# A nanobody against the nucleoid-associated protein YbaB

The surface in front of us is a patch of beta strands, edged by loops and helix, on the nucleoid-associated protein YbaB from Roseimaritima. A nanobody covers it with its three binding loops, CDR1, CDR2 and CDR3. Every structure and every effect on binding here is computed, judged from a predicted interface rather than measured.

Here is the target: MFKFGSIASMMGGLQKLPEAMAEMTEQLRNETFGVSAGDGAVTAVFNGLGDMLSIQFDSQQHADEQLQIWIREVCNQGHVEAKQKFAEAMQGVTNELKLDGLPGMDGALASLTGG

And here is the starting nanobody: QVQLVESGGGLVQAGDSLRLSCAASGRGLVLMGMAWFRQAPGKEREFVAAINWYDGSTYYADSVRGRFTISKDNAKNTVNLRMNSLKSEDTAIYYCAAGLVFRVGLYYLRGEYDYWGQGTQVTVSS

The predicted pose of the binder on its target:
Amino acid sequence: MFKFGSIASMMGGLQKLPEAMAEMTEQLRNETFGVSAGDGAVTAVFNGLGDMLSIQFDSQQHADEQLQIWIREVCNQGHVEAKQKFAEAMQGVTNELKLDGLPGMDGALASLTGG
Amino acid sequence: QVQLVESGGGLVQAGDSLRLSCAASGRGLVLMGMAWFRQAPGKEREFVAAINWYDGSTYYADSVRGRFTISKDNAKNTVNLRMNSLKSEDTAIYYCAAGLVFRVGLYYLRGEYDYWGQGTQVTVSS
């Protein structure tokens, strides 16, 4: 038999989830990080939602084919880091709301992160 | 690795101005923010000022707002702290800090910074 307190706590956490998700999203939007390739020949800045905010390179210093490779690398790396930041932030939300022990919750959270 | 080297500390009189500089060196890393912290004897290290490297936005502790100015020089990969109207309570070791991530609303926390300089002493005599 489950305790009443455990059931009530779980329902309280689920009721707070939409607002916690909105707050998490805004925090991630206001976070920036950089990625680079080619020892700094290509750099890009992303926010925690995976939006690329800027990309910089000097087309006069390198062949087009080499720049294309490095540009693809910074795009892919920025995407990977943003997914990781989102997953970490989501884990924090579920821990705070005491939802990380619910049956099926891990699968539900994984679908939200694309993974 | 990023290395941070502070300079410009010294002994000055109350009311004087002083300019601190912090040079960042390292390759392959993109810094997103730099900051100054200070630690007076017997006190915990406290936030002074920060700059978002991407958009140039600046942030200040209330105790220094209007007197101190943080700025950056992209060409030299440096951050500067211009300190005007110095008071005896500004006496401290000033530390440069740099972070690979910048988060609005969290820039005042020491844990947000990945690299630290060794510090430079500022002493303000009355």
């Amino acid at each position: 038999m489950f305790k009443f307190g455990s059931i009530a706590s779980m329902m309280g956490g689920l009721q707070k989830l939409p607002e916690a998700m909105a707050e998490m999203t805004e925090q991630l939007r206001n976070e920036t990080f950089g990625v680079s390739a080619g020892d700094g020949a290509v750099t890009a800045v992303f926010n925690g939602l995976g939006d690329m905010l800027s990309i910089q390179f000097d087309s006069q210093q390198h062949a087009d084919e080499q720049l294309q490779i490095w540009i693809r690398e910074v795009c892919n790396q920025g995407h990977v880091e943003a997914k990781q930041k989102f997953a970490e932030a989501m884990q924090g939300v579920t821990n705070e709301l005491k939802l990380d022990g619910l049956p099926g919750m891990d699968g539900a959270l994984a679908s939200l992160t694309g993974g | 690795q990023v290395q941070l080297v502070e300079s410009g500390g010294g002994l000055v009189q109350a009311g004087d101005s002083l300019r601190l500089s912090c040079a960042a060196s390292g390759r392959g890393l993109v810094l997103m923010g730099m900051a100054w912290f200070r630690q007076a004897p017997g006190k915990e290290r406290e936030f002074v000022a920060a700059i978002n490297w991407y958009d140039g936005s600046t942030y200040y502790a209330d105790s220094v707002r209007g007197r101190f100015t943080i700025s950056k020089d992209n060409a030299k990969n440096t951050v500067n702290l211009r300190m005007n109207s110095l008071k005896s309570e500004d006496t401290a070791i000033y530390y440069c800090a740099a972070g690979l991530v910048f988060r609005v609303g969290l820039y005042y926390l020491r844990g947000e910074y990945d690299y630290w300089g060794q510090g430079t002493q500022v002493t303000v005599s009355s």

Numbering runs sequentially along each chain, with no antibody scheme. Each step mutates the binder's best version so far, which we call the parent.

## 1. Val30Lys

We begin in CDR1, where the binder's Val30 rests on the target's strand residues Gly34 and Thr43. Val30Lys is flagged for a large predicted loss of affinity. The variant has no reliable pose, so we have no new contacts to read. Glycine leaves a shallow spot that probably suits compact valine better than long, charged lysine. We keep the parent.

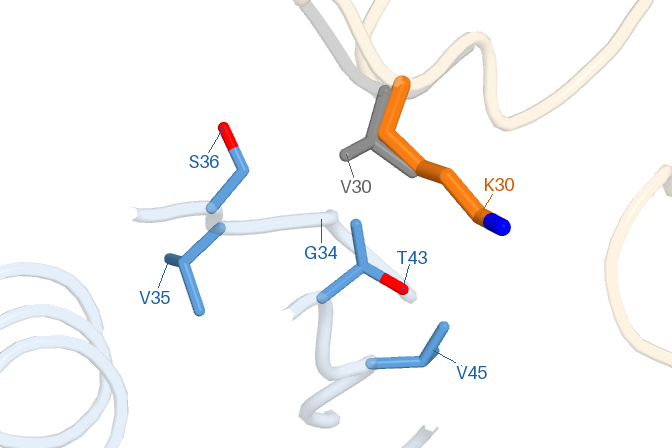
Val30Lys near Gly34 and Thr43, with the old side chain gray, the new one orange and target residues blue. Each close-up shows one of several predicted models, with close polar atoms joined by dashes; the text follows the consensus of the predictions, so the two can differ.

## 2. Tyr54Arg

In CDR2, Tyr54 lies against the target's Val45 and Leu53 and hydrogen-bonds to that leucine's backbone. With Tyr54Arg, predicted recognition of the target is far poorer than the parent's. No convincing complex emerges, plausibly because a flexible, charged group replaces a ring on a hydrophobic patch. Tyrosine stays.

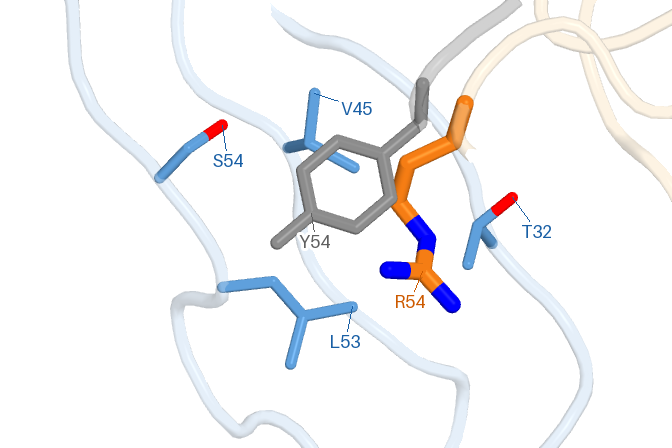
Tyr54Arg beside the target's Val45 and Leu53.

## 3. Phe102Glu+Val104His

Now to CDR3, where Phe102 pairs backbone to backbone with the target's Thr32. Val104 does likewise with Asn30 and also leans on it. Under Phe102Glu+Val104His, modelled affinity drops steeply. The pose becomes uncertain, and this step alone cannot tell us which mutation is responsible. Neither is kept.

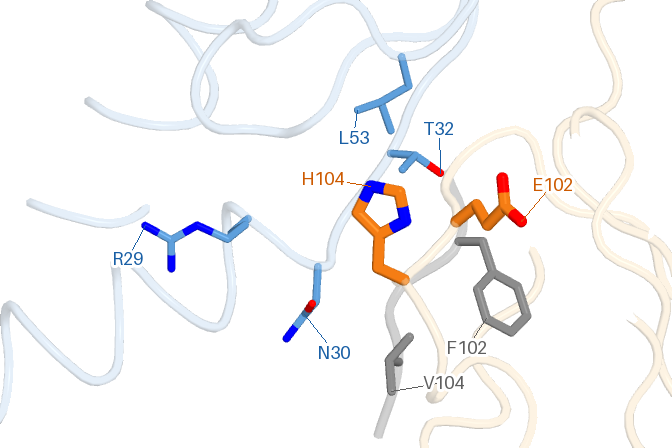
Phe102Glu+Val104His with the target's Arg29, Asn30, Thr32 and Leu53.

## 4. Gly28Gln

Gly28, in CDR1, hydrogen-bonds through its backbone to the target's Ser36. In this model, Gly28Gln appears to leave the binder no better or worse at binding. Glutamine keeps that bond, touches the target's loop residue Asp39 and hydrogen-bonds to it. Such polar contacts may only repay the cost of displacing water. The parent stands.

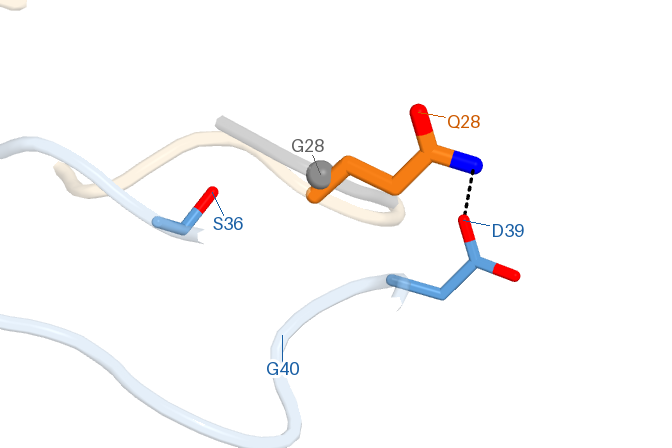
Gly28Gln near the target's Ser36, Asp39 and Gly40.

## 5. Gly28Val+Val30Thr

This pair changes both the glycine bonded to the target's Ser36 and the valine over its Gly34 and Thr43. Gly28Val+Val30Thr draws a flag for a predicted affinity loss. There is no dependable pose. Branched valine might constrain the loop, or threonine's hydroxyl might suit the packing site poorly, but we cannot separate the two. Both are dropped.

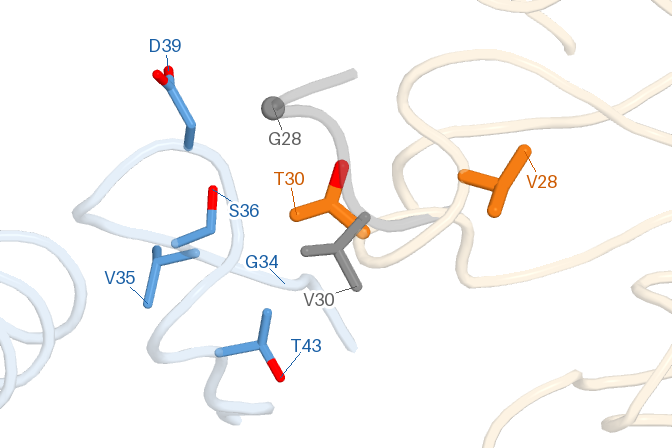
Gly28Val+Val30Thr with the target's Gly34, Ser36, Asp39 and Thr43.

## 6. Val104His

Here Val104, with its backbone bond and packing against the target's Asn30, changes alone. The Val104His variant is predicted to recognize the target about as well as the parent, which we retain. Histidine only grazes Asn30, so valine's contacts seem dispensable. That points to Phe102Glu, alone or in combination, as the trouble in step 3.

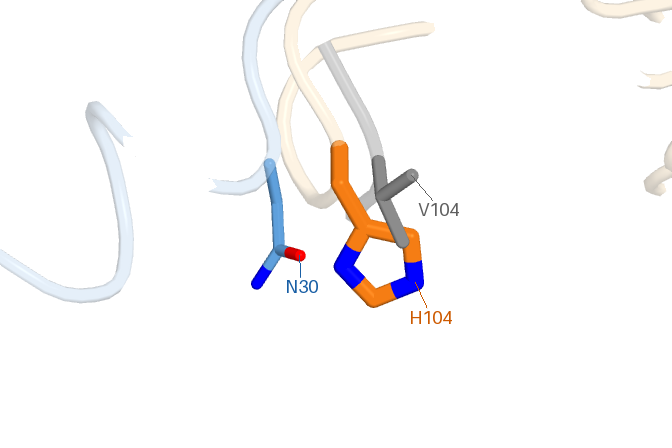
Val104His beside the target's Asn30.

## 7. Val30Tyr

We return to Val30, seated on the target's Gly34 and Thr43. Under Val30Tyr, computed affinity moves downward. The binder finds no settled pose, and valine stays. With both lysine and tyrosine disfavored, a reasonable inference is that this site has little room for a large side chain.

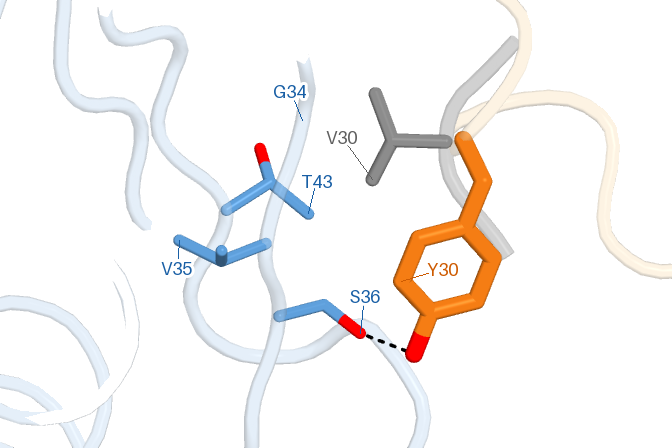
Val30Tyr near the target's Gly34, Val35, Ser36 and Thr43.

## 8. Leu29Ile+Val104Pro

Leu29, in CDR1, has no lasting contact with the target, while Val104 bonds to and packs against the target's Asn30. Leu29Ile+Val104Pro appears, in the model, to make the binder better at binding, and this becomes our parent.

Ile29 brushes the target's Ser36. Pro104 still packs against Asn30 without the backbone bond, and the binder's Met32 loses touch with the target's Gly34. The contacts hardly explain the gain. Proline may stiffen CDR3 usefully, but neither mutation can claim the credit alone.

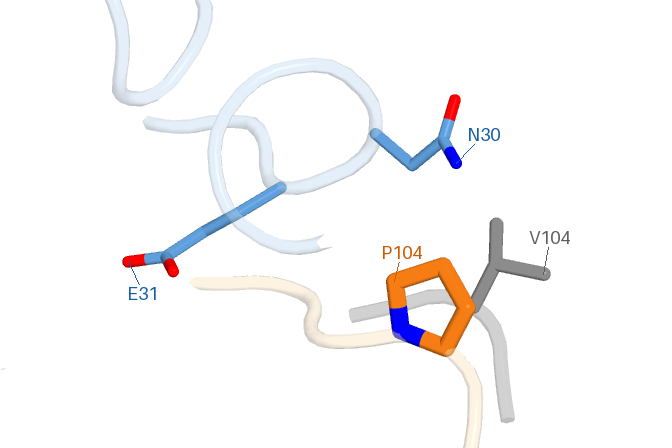
Val104Pro beside the target's Asn30 and Glu31.

## 9. Arg103Tyr

In this parent, CDR3's Arg103 lies along the target's Glu31 and forms a salt bridge with it, though the like-charged Lys85 of the target is nearby. The flag on Arg103Tyr is a large predicted loss of affinity. No trustworthy pose remains. The salt bridge, which tyrosine cannot make, probably outweighs any repulsion from Lys85. We keep arginine.

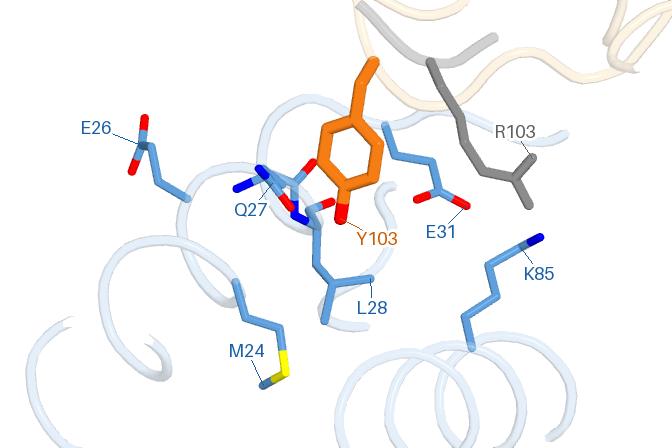
Arg103Tyr, overlaid on the parent's pose, near the target's Glu31 and Lys85.

## 10. Pro104Tyr

Next door, Pro104 sits against the target's Asn30, a helix residue. With Pro104Tyr, modelled recognition is poorer than the parent's. Tyrosine makes only glancing contact with Asn30, so its bulk buys little, and any stiffening from proline would be gone. Proline stays, although this does not show what Ile29 contributes.

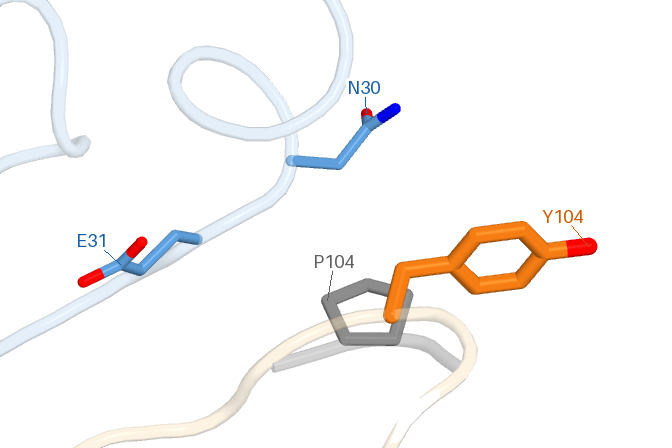
Pro104Tyr with the target's Asn30 and Glu31.

## 11. Phe102Trp

Phe102 meets the target through its backbone pairing with Thr32. Under Phe102Trp, predicted affinity moves upward, and we carry tryptophan forward. The same pairing persists and no new contact appears, so the contacts leave the gain unexplained. A larger ring might support the loop's shape, which would also fit the suspicion about glutamate here.

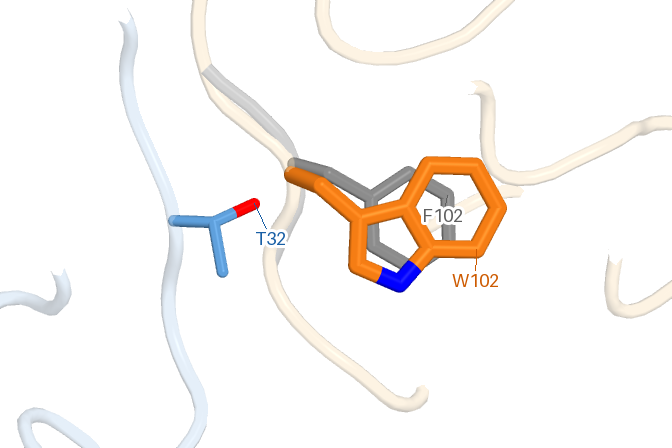
Phe102Trp beside the target's Thr32.

## 12. Tyr54Phe

Tyr54 covers the target's Val45 and Leu53, with a hydrogen bond to the latter's backbone. In this model, Tyr54Phe leaves binding about where it was, so the parent stands. Phenylalanine keeps the packing and gives up the bond. Taken with the arginine result, this suggests that the ring matters more than its hydroxyl.

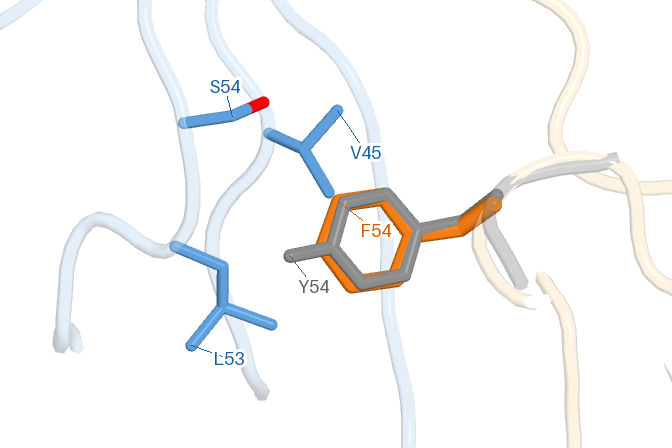
Tyr54Phe against the target's Val45, Leu53 and Ser54.

## 13. Gly28Arg+Leu100Ile

Gly28 holds its backbone bond to the target's Ser36, while Leu100, in CDR3, skims the target's Thr32, Phe33 and Gly34. Gly28Arg+Leu100Ile is flagged for a predicted loss of affinity, and neither mutation is kept.

Arginine retains the bond and adds packing and a salt bridge with the target's Asp39. Isoleucine skims the same strand as before. These contacts do not account for the loss, and either mutation could be behind it. An added salt bridge is no guarantee of a better design.

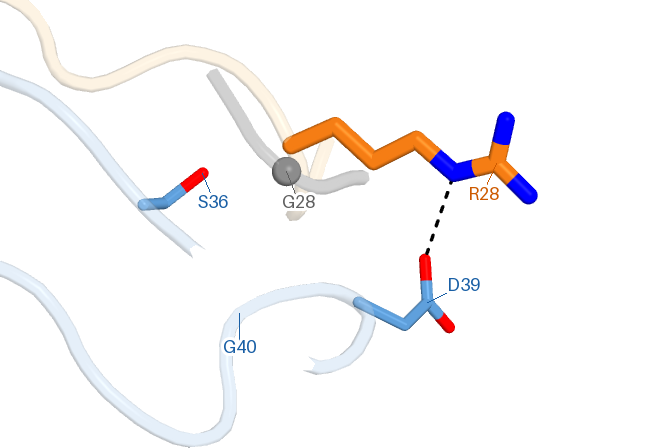
Gly28Arg near the target's Ser36, Asp39 and Gly40.

## 14. Trp53Leu

The binder's Trp53, in CDR2, makes no consistent contact with the target. For Trp53Leu, predicted recognition improves over the parent, and we adopt it. Leucine makes no consistent contact either, so any explanation is indirect. Perhaps the smaller side chain lets neighboring Tyr54 or the nearby loops settle more comfortably.

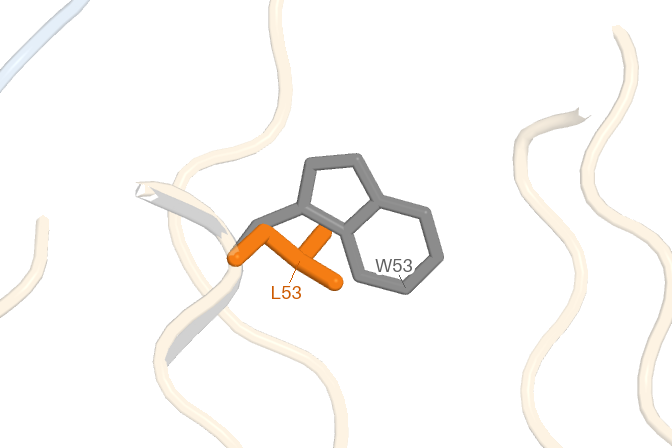
Trp53Leu on the binder, with no target residue close enough to be drawn.

## 15. Met32Trp

Met32, in CDR1, nestles against the target's strand residues Thr32, Phe33 and Val45. Under Met32Trp, computed affinity falls sharply. The complex has no credible pose. Flexible methionine can mold itself to this surface, whereas a rigid double ring probably crowds it. Methionine stays.

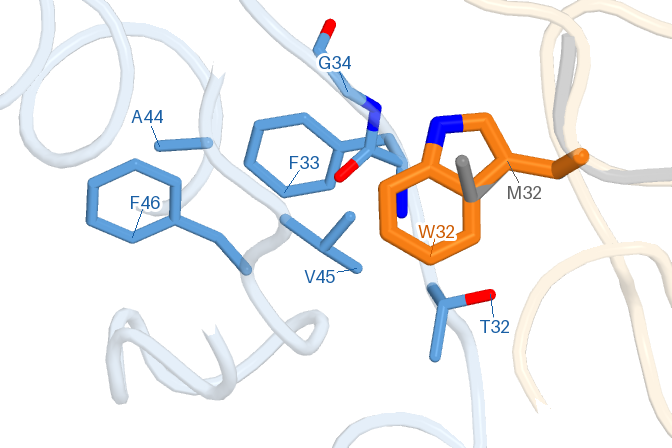
Met32Trp, overlaid on the parent's pose, near the target's Thr32, Phe33 and Val45.

## 16. Ile29Val

The binder's Ile29 just brushes the target's Ser36. In the model, Ile29Val seems to make no real difference to binding. Valine makes the same faint contact, which suggests that isoleucine's extra carbon does little. We keep the parent.

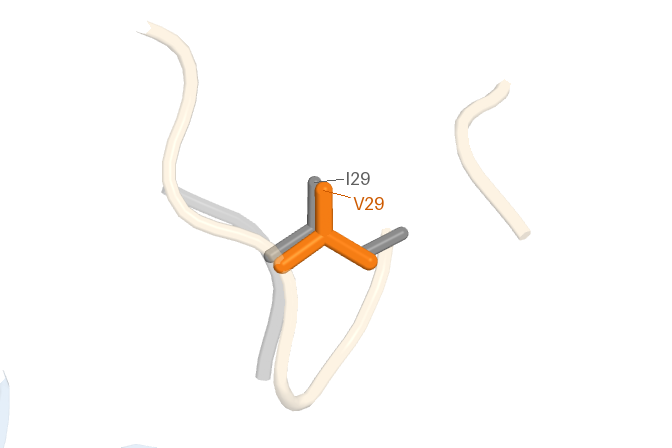
Ile29Val on the binder, with no target residue close enough to be drawn.

## What this target wants

The best design carries Leu29Ile+Trp53Leu+Phe102Trp+Val104Pro. It is predicted to bind far better than the starting nanobody, though its modelled interface is only moderately confident.

Its sequence is: QVQLVESGGGLVQAGDSLRLSCAASGRGIVLMGMAWFRQAPGKEREFVAAINLYDGSTYYADSVRGRFTISKDNAKNTVNLRMNSLKSEDTAIYYCAAGLVWRPGLYYLRGEYDYWGQGTQVTVSS

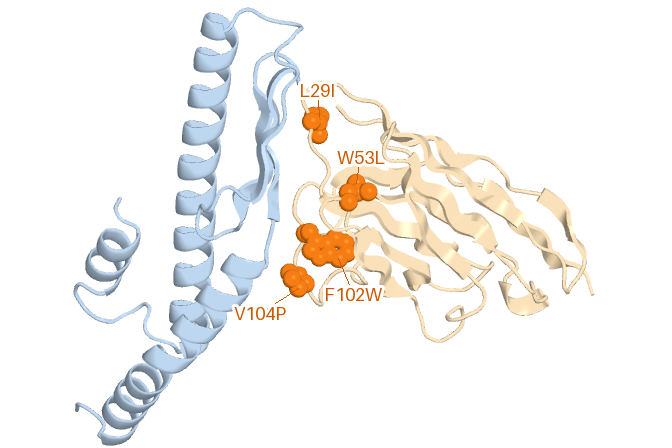
The whole final complex, with the target pale blue, the binder pale orange and side chains that differ from the start as orange spheres.

Across the target's strands, the predictions favor well-fitted hydrophobic side chains on the binder: compact Val30 over Gly34 and Thr43, flexible Met32 against Thr32, Phe33 and Val45, and an aromatic ring at 54 over Val45 and Leu53. Binder position 28 supplies a backbone bond to the target's Ser36, and glycine is enough for that.

In CDR3, they favor Trp102 paired through its backbone with the target's Thr32, positively charged Arg103 facing Glu31, and Pro104 against Asn30 and Glu31. Away from direct contact, leucine is preferred to tryptophan at binder position 53.

The predictions argue against bulk at binder positions 30 and 32, charge at 30 and 54, tyrosine in place of Arg103 or Pro104, and possibly glutamate at 102. Reaching for the target's Asp39 brings no predicted gain in these variants. What they favor is preserving the snug packing and the Glu31 salt bridge while adjusting the loops around them.